# Fitting an antibody Fv to D-alanyl-D-alanine carboxypeptidase

The site on D-alanyl-D-alanine carboxypeptidase posed a mixed chemical problem. Aromatic side chains lay among acidic and basic ones, largely on loops, so a binder had to cover nonpolar surface while accommodating charges of both signs.

Target sequence: MRQWDQRSLKNLQGIHPELRRVMDRALQDSPFPFIITEGLRTIERQRELVRIGASKTLNSRHLTGHAVDLVPFVDIDKDGKVESEEMYAWPLYHRLAPAIKAAAQSENVPIVWGGDWRFKDGPHWELSWKAYPA

Starting antibody Fv: VH: QVQLVQSGAEVKKPGASVKVSCKASGYTFTDDPIHWVRQAPGQGLEWMGYINSASGGAKYNEKFKGKATMTSDTSASTAYMELSSLRSDDTAVYYCARFTMRIGGLDYWGQGTTVTVSS VL: DIVMTQSPSTLSASVGDRVTITCKASQSIDHQLAWYQQKPGKAPKLLISDASKLQSGVPSRFSGSGSGTEFTLTISSLQPDDFATYFCQQFYDQVFTFGQGTKLEIK

The predicted pose of the binder on its target:
């Protein structure tokens, strides 16, 4: 049974309980493990992200615990040795996304992937605004 | 304000090694990996690899495996790249740059470090 | 590795011209492409991400388009400050390859 590492556990603090339930199931059911790199965010940090152009809005779902950012944590096998590492690669996000969507469906929790947006945000997952309006 | 400040120019003889530093400020160092990019005189940009500033894990372009070693010091918000067994064709400008998936590119660059290898 | 091929290698143009630079990927990279500007002796500057997303502080005469395997950077009315070398880079996979560059020179 897969377990969250300490960084993920820290970043899952304050996350909406239903989002946590989806992520816990997704970790077990996904084709490979992943790490939660951000969860609840302060307004100060959000203002900074807007200032440096990393975000276009002060109305982030991270501010209320309705979003997480995550990264695949997979084995690198380039020299015949297996090493696990955070992999910011779109093919891996595309493999991970169906599993997370399936976990959300199984938990009956409407979820949105940033990778489906016009300006894609592969790490980003948030609870549906329609189902969780605030 | 986000800044990446690199160590100064180096002149080395063949066979020596060099370690270039890249100090980050204005953001949380562990949020985003630091990439290293080489530019030989009159040439284009060549991706060398990155260091995951949170985990300390590195990913290398195969061309530079065994030549480059990338490390970081989280307490100093500093990334390092060491080049070993220097040859004259290692003469180049070496840049560090921050990558973030939210932006989708290398949004902040260091000023570059010129390494000159001459006999 | 995904090979990024830019064309032309060198482009001569006058102030006021509309210029277009092309970048082709050896396989589909969806929209995961960035454009950089580099002036002599300076670090590159990110102009465009996600093929078409203009970065803050970049003049609106710069635009990007494309998806899949073919991408373009367009400067609608060339200014003196725009004479530089331009690079594309893909960030679709874990090997972040650059195009070979396009040098934009005064005619």
């Amino acid at each position: 049974m897969r377990q969250w590492d300490q960084r993920s556990l820290k970043n899952l603090q304050g996350i909406h309980p239903e989002l946590r339930r989806v992520m816990d199931r997704a970790l077990q059911d996904s084709p490979f493990p992943f790490i939660i790199t951000e969860g609840l965010r302060t307004i100060e940090r959000q203002r900074e992200l807007v200032r440096i152009g990393a975000s276009k809005t002060l109305n982030s779902r991270h501010l209320t615990g309705h979003a997480v950012d995550l990264v695949p944590f997979v084995d690198i096998d380039k020299d015949g040795k297996v090493e696990s590492e955070e992999m910011y690669a779109w093919p891996l996000y595309h493999r991970l996304a169906p599993a997370i969507k399936a976990a959300a469906q199984s938990e009956n929790v409407p979820i949105v992937w940033g990778g489906d947006w016009r300006f894609k945000d592969g790490p980003h997952w948030e609870l549906s605004w329609k189902a969780y309006p605030a | 304000q986000v800044q990446l400040v690199q160590s100064g120019a180096e002149v080395k003889k063949p066979g020596a090694s060099v370690k270039v530093s890249c100090k980050a400020s204005g953001y949380t160092f562990t949020d985003d990996p630091i990439h290293w990019v080489r530019q030989a005189p009159g040439q284009g940009l060549e991706w060398m690899g990155y260091i995951n500033s949170a985990s300390g894990g590195a990913k290398y372009n195969e061309k530079f495996k065994g030549k480059a070693t990338m490390t970081s010091d989280t307490s100093a918000s500093t990334a390092y790249m060491e080049l070993s067994s220097l040859r004259s064709d290692d003469t180049a400008v070496y840049y560090c740059a921050r990558f973030t998936m939210r932006i989708g590119g290398l949004d902040y660059w260091g000023q570059g470090t010129t390494v000159t290898v001459s006999s | 590795d995904i090979v990024m091929t830019q064309s032309p290698s060198t482009l001569s143009a006058s102030v006021g011209d509309r210029v277009t630079i092309t970048c082709k990927a050896s396989q589909s990279i969806d929209h995961q492409l960035a454009w950089y500007q580099q002036k002599p002796g300076k670090a590159p500057k990110l102009l465009i991400s996600d093929a078409s997303k203009l970065q803050s502080g970049v003049p609106s005469r710069f635009s990007g388009s494309g998806s899949g395997t073919e991408f373009t950077l367009t400067i609608s009315s060339l200014q003196p400050d725009d004479f530089a070398t331009y690079f594309c880079q893909q960030f679709y996979d874990q090997v972040f390859t650059f195009g070979q560059g396009t040098k934009l020179e005064i005619k």

All structures and outcomes described here were predicted, not measured. Binder residues are marked HC (heavy chain) or LC (light chain), and unmarked residues belong to the target. Numbering is sequential along each chain rather than by an antibody scheme.

In the starting model, the CDR-H3 loop set HC Met101 against Tyr88, Trp90, Tyr93 and Pro123, while HC Arg102 formed salt bridges with Glu38 and Asp69. LC Gln32 and LC Tyr92 also engaged Trp90.

## LC Lys53→Arg

Replacing LC Lys53 with arginine in CDR-L2 came out ahead of the start in the prediction. Both side chains lay against Phe119, and HC Tyr50 gained a hydrogen bond to the Glu86 backbone. Arginine's flat guanidinium group may have suited the aromatic ring better than lysine's amine. The swap was kept.

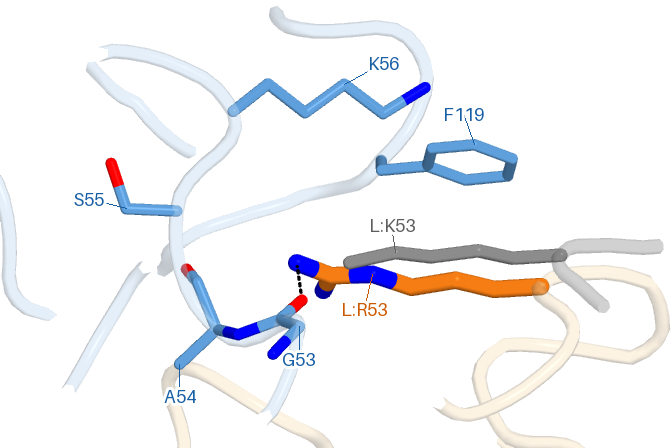
LC Lys53→Arg near target Lys56 and Phe119, with the old side chain gray, the new one orange and target residues blue. Here and below, any dashes link polar atoms that lie close in one sampled model; a bond that most other predictions lack is treated as absent in the text.

## LC Gln55→Leu

Leucine in place of LC Gln55, also in CDR-L2, scored about level with the best design so far. Neither residue made steady contact with the target, which probably left the change in polarity little to act on. LC Phe91 newly met Trp90, without evident benefit. Glutamine stayed.

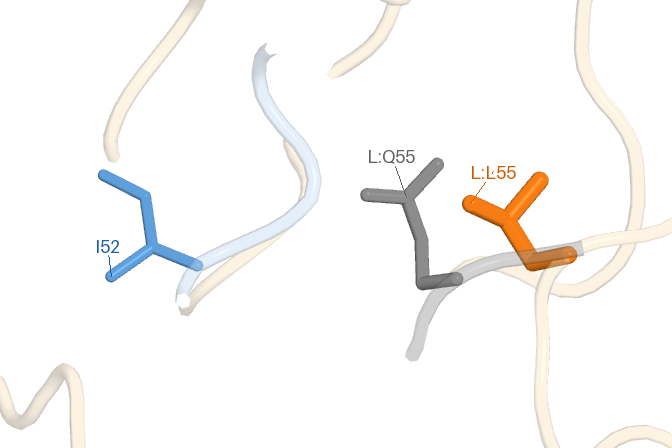
LC Gln55→Leu, shown with target Ile52.

## LC Gln94→Val

In CDR-L3, exchanging LC Gln94 for valine left the prediction essentially unchanged. Valine rested against Met87 as glutamine had, suggesting that this contact did not need the amide. Added contacts elsewhere, with Arg51 and Trp90, brought no clear advantage, and the swap was set aside.

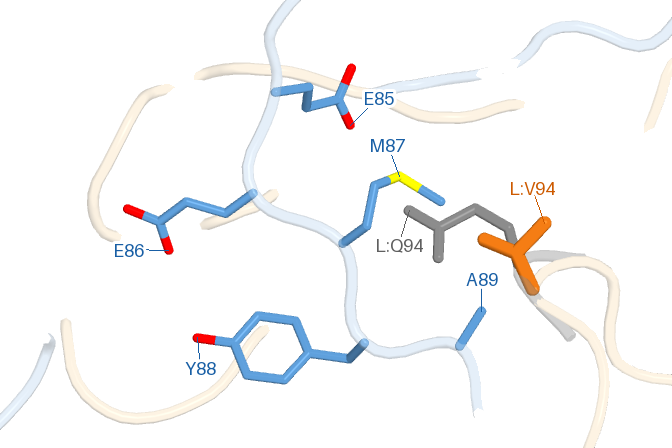
LC Gln94→Val beside the target loop from Glu85 to Ala89.

## HC Tyr50→Leu + LC Arg53→Ile

A variant with leucine for HC Tyr50 in CDR-H2 and isoleucine for LC Arg53 scored far below the best design so far. The tyrosine had hydrogen-bonded to the Glu86 backbone, and the arginine had covered Phe119. Aliphatic side chains offer neither a hydrogen-bond donor nor a flat face, but the variant could not be placed reliably on the target, so the cause and each swap's share remained unknown. Both were dropped.

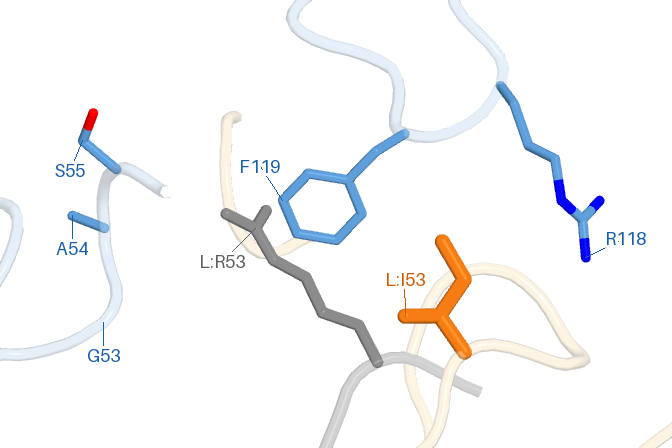
LC Arg53→Ile, shown with target Ala54, Arg118 and Phe119.

## HC Ala54→Arg

Arginine in place of HC Ala54, in CDR-H2, scored above the best design so far and was carried forward. Alanine had only grazed Arg7 and Glu86, whereas arginine lay along Arg7 despite their like charges.

Elsewhere, HC Pro33 met Met87, HC His35 hydrogen-bonded to Tyr88, and the HC Gly26 backbone bonded to Arg51. Hydrogen bonds to Glu86 and the contact of HC Met101 with Tyr93 were lost. The new interactions may have outweighed both these losses and the repulsion.

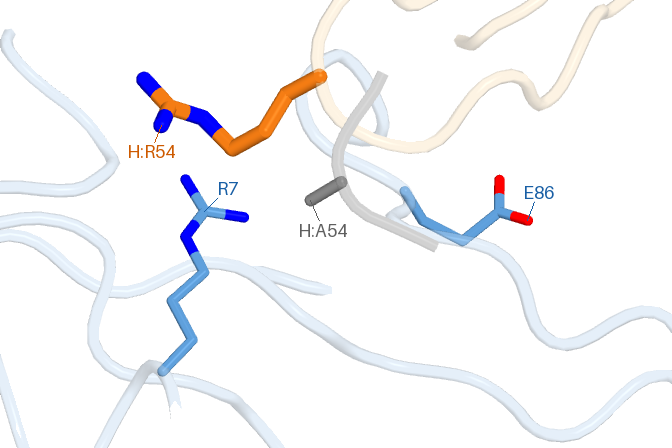
HC Ala54→Arg near target Arg7 and Glu86.

## HC Arg54→Tyr + LC Ser52→Asp

Tyrosine for HC Arg54, together with aspartate for LC Ser52 in CDR-L2, came out behind in the prediction. Tyrosine maintained the packing against Arg7, and aspartate formed a salt bridge with Arg118, which serine had scarcely reached. However, HC contacts with Arg51, Ile52 and Met87 disappeared. Those losses may have offset sensible local chemistry, although neither swap could be blamed alone. Neither was kept.

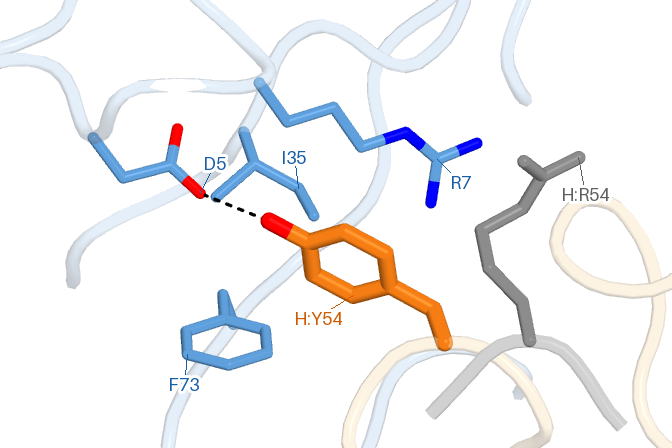
HC Arg54→Tyr among target Asp5, Arg7, Ile35 and Phe73.

## HC Asn52→Phe + HC Arg102→Val

Swapping HC Asn52 in CDR-H2 for phenylalanine and HC Arg102 in CDR-H3 for valine put the variant far behind in the prediction. Phenylalanine turned a marginal contact with Met87 into packing, and valine still touched Ala54, but arginine's salt bridges to Glu38 and Asp69 were gone. So were the bridge from HC Lys59 to Glu86 and contacts with Arg51 and Ile52. Lost charge pairing was a plausible cause, though the effects of the swaps could not be separated. The pair was discarded.

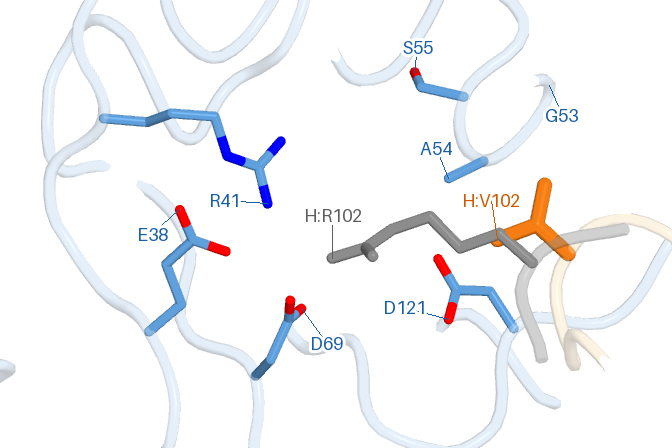
HC Arg102→Val near target Glu38, Arg41, Ala54, Asp69 and Asp121.

## HC Arg102→Gly

Changing HC Arg102 alone to glycine scored below the best design so far. Glycine gave up the same salt bridges and only brushed Ala54, while neighboring HC Met101 lost Trp90. New LC contacts with Ile76 and His94 did not compensate. Arginine's reach to the acids appeared to be worth its proximity to Arg41 and Arg45, though glycine may also have loosened the loop. Arginine was retained.

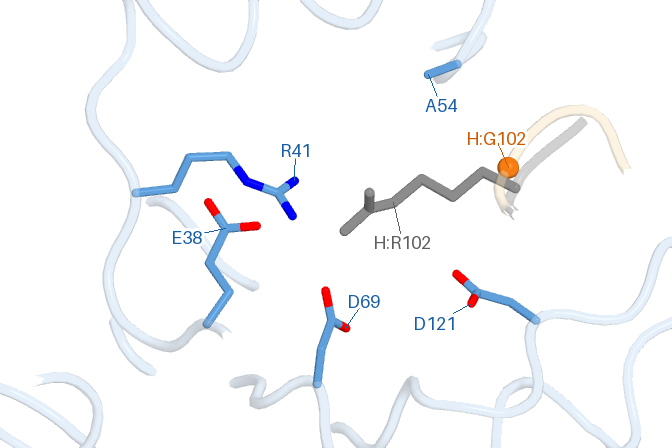
HC Arg102→Gly, shown with target Glu38, Arg41, Ala54, Asp69 and Asp121.

## LC Phe91→Asn

With asparagine replacing LC Phe91 in CDR-L3, the variant came out ahead in the prediction and became the best design so far. Phenylalanine had only skimmed Tyr88 and Trp90, and asparagine only skimmed Trp90, so direct contacts did not explain the result.

Removing the ring may have let nearby loops resettle. Glu86 gained a hydrogen bond from HC Asn52 and a salt bridge from HC Arg54, and HC Met101 regained Tyr93, while HC Pro33 and HC His35 lost their hold on the Met87–Tyr88 segment.

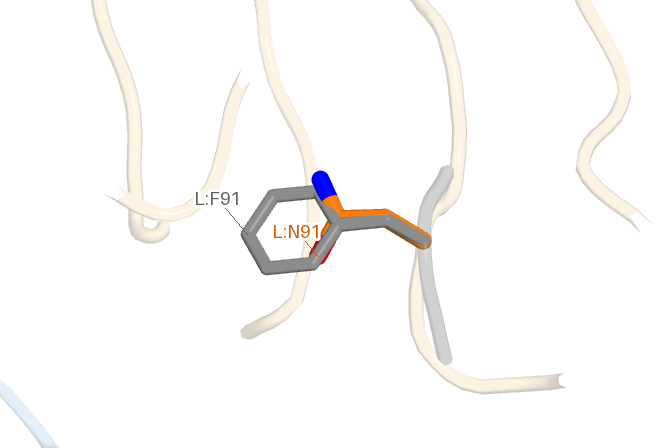
LC Phe91→Asn, with no target residue near enough to be drawn.

## LC Asp50→Met

Methionine for LC Asp50, in CDR-L2, scored below the best design so far. It packed against Lys120, whereas aspartate had made only glancing contact with Phe119 and Lys120. A negative charge near that lysine was perhaps worth more than added nonpolar contact. Aspartate stayed.

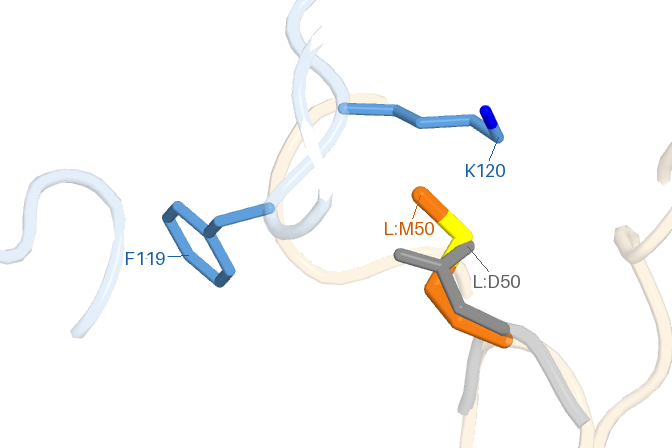
LC Asp50→Met beside target Phe119 and Lys120.

## HC Ser55→Val

The CDR-H2 swap of HC Ser55 to valine came out behind in the prediction and was dropped. Serine had sat at the edge of Glu86, while valine pressed against Glu85. Although packing was gained elsewhere, at Thr37 and Tyr88, a branched hydrocarbon probably suited these water-seeking carboxylates less well than a small hydroxyl did.

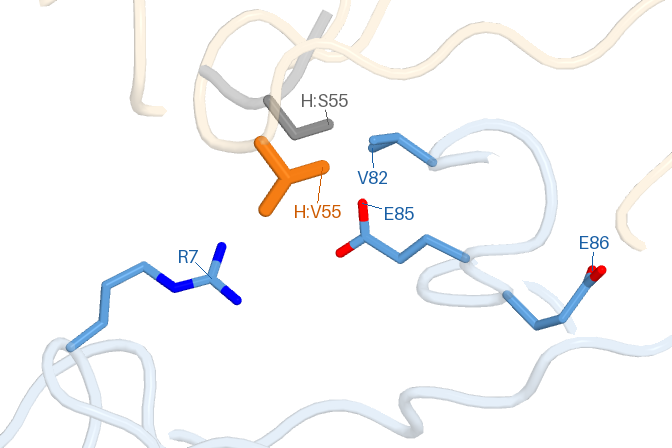
HC Ser55→Val near target Arg7, Val82, Glu85 and Glu86.

## LC Ser52→Leu

Putting leucine in place of LC Ser52 produced a near tie with the best design so far. Leucine lay against Phe119, which serine had hardly reached. HC Pro33 and HC His35 returned to the Met87–Tyr88 segment, but HC Asn52 and HC Arg54 released Glu86, and LC Gln94 left Met87. Gains and losses seemed to cancel, and serine remained.

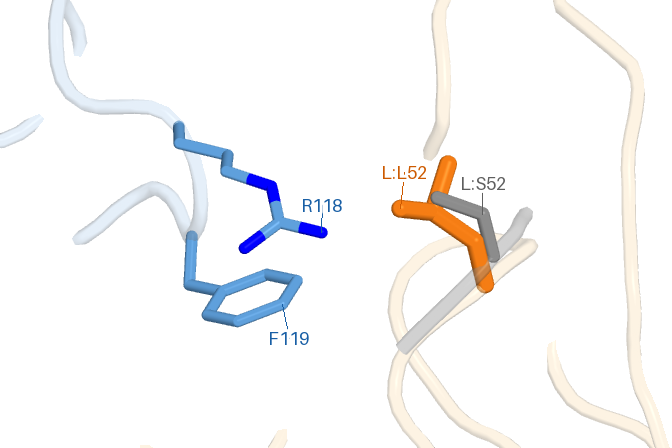
LC Ser52→Leu beside target Arg118 and Phe119.

## LC Gln32→Arg

In CDR-L1, arginine for LC Gln32 scored neither clearly above nor below the best design so far. It preserved the packing against Trp90 but gave up glutamine's hydrogen bond and brought positive charge close to Lys120. The binder shifted, trading contacts along Glu86–Tyr88 as in the preceding variant, which may have absorbed the local cost. The swap was not adopted.

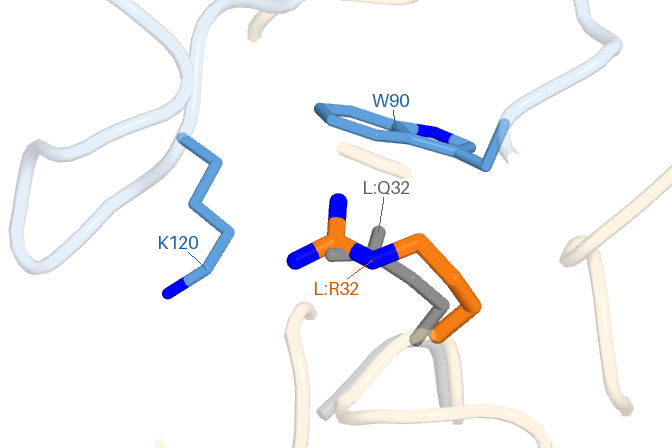
LC Gln32→Arg near target Trp90 and Lys120.

## LC His31→Thr + LC Gln94→Ala

Threonine for LC His31 in CDR-L1, combined with alanine for LC Gln94, came out ahead in the prediction. Threonine hydrogen-bonded to Lys120, which histidine had merely grazed. Alanine gave up the Met87 contact and only skirted that loop.

The binder shifted, restoring HC Pro33 against Met87 and Tyr88 and the bond from HC His35 to Tyr88, while HC Asn52 and HC Arg54 released Glu86. The new hydrogen bond, the reduced bulk or both may have helped. The swaps were kept together.

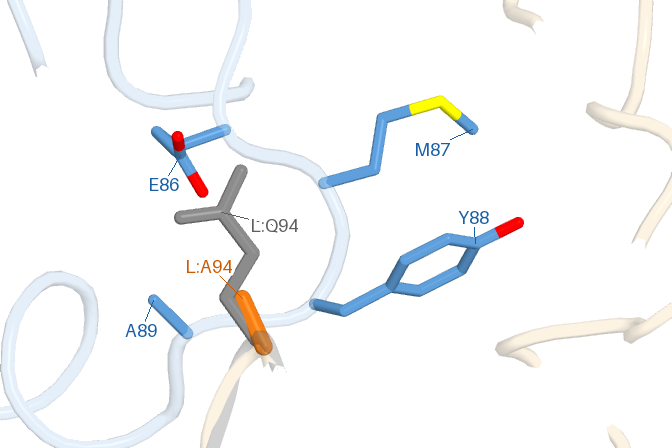
LC Gln94→Ala beside target Glu86, Met87, Tyr88 and Ala89.

## HC Met101→Phe

Phenylalanine in place of HC Met101, in CDR-H3, scored below the best design so far. It retained the contacts with Tyr88, Trp90, Tyr93 and Pro123 and added Gly122, so no missing contact explained the decline. Flexible methionine may have fitted among the target's rings better than another rigid ring could. Methionine stayed.

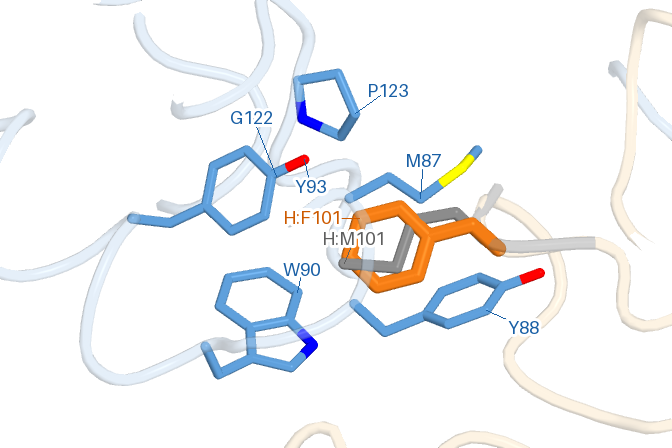
HC Met101→Phe among target Tyr88, Trp90, Tyr93, Gly122 and Pro123.

## The combined swaps

The best design overall carried HC Ala54→Arg + LC His31→Thr + LC Lys53→Arg + LC Phe91→Asn + LC Gln94→Ala. It came out far ahead of the start in the prediction, with a confidently modeled interface.

Final sequence: VH: QVQLVQSGAEVKKPGASVKVSCKASGYTFTDDPIHWVRQAPGQGLEWMGYINSRSGGAKYNEKFKGKATMTSDTSASTAYMELSSLRSDDTAVYYCARFTMRIGGLDYWGQGTTVTVSS VL: DIVMTQSPSTLSASVGDRVTITCKASQSIDTQLAWYQQKPGKAPKLLISDASRLQSGVPSRFSGSGSGTEFTLTISSLQPDDFATYFCQQNYDAVFTFGQGTKLEIK

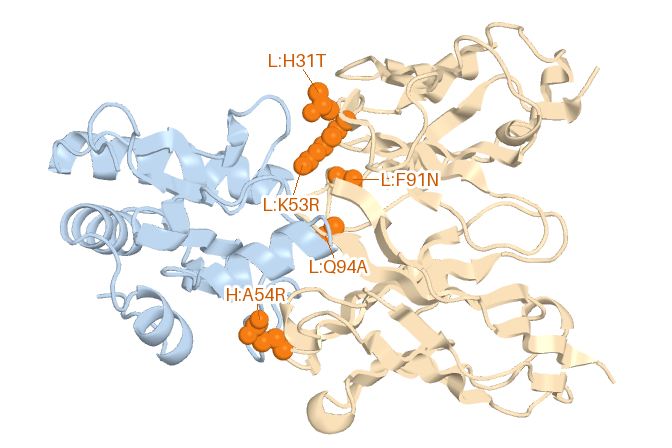
The whole final complex, with the target pale blue, the binder pale orange and side chains that differ from the start as orange spheres.

## What the target asked of a binder

The predictions favored a binder that enclosed Tyr88 and Trp90. Flexible, nonpolar HC Met101 touched both. HC Pro33, HC His35, HC Tyr50, HC Phe99 and LC Phe96 surrounded Tyr88 with rings, while LC Gln32 and LC Tyr92 held Trp90 through packing and hydrogen bonds.

Around this core, they favored charged and polar side chains. HC Arg102 reached target acids, Asp69 and Asp121 in the final model, while HC Asp31 paired with Arg45 and HC Lys59 with Glu86. LC Thr31 and LC Asp50 hydrogen-bonded to Lys120. LC Arg53 and HC Arg54 supplied long side chains against Phe119 and Arg7, respectively, despite nearby positive charge, and the smaller, polar LC Asn91 was preferred to phenylalanine.

The predictions disfavored removing HC Arg102, exchanging HC Met101 for a ring, placing nonpolar residues at LC Asp50 or HC Ser55, and making HC Tyr50 and LC Arg53 aliphatic together. Extra contact alone was a poor guide to predicted binding, since several larger side chains touched more of the target yet scored level with or below the residues they replaced.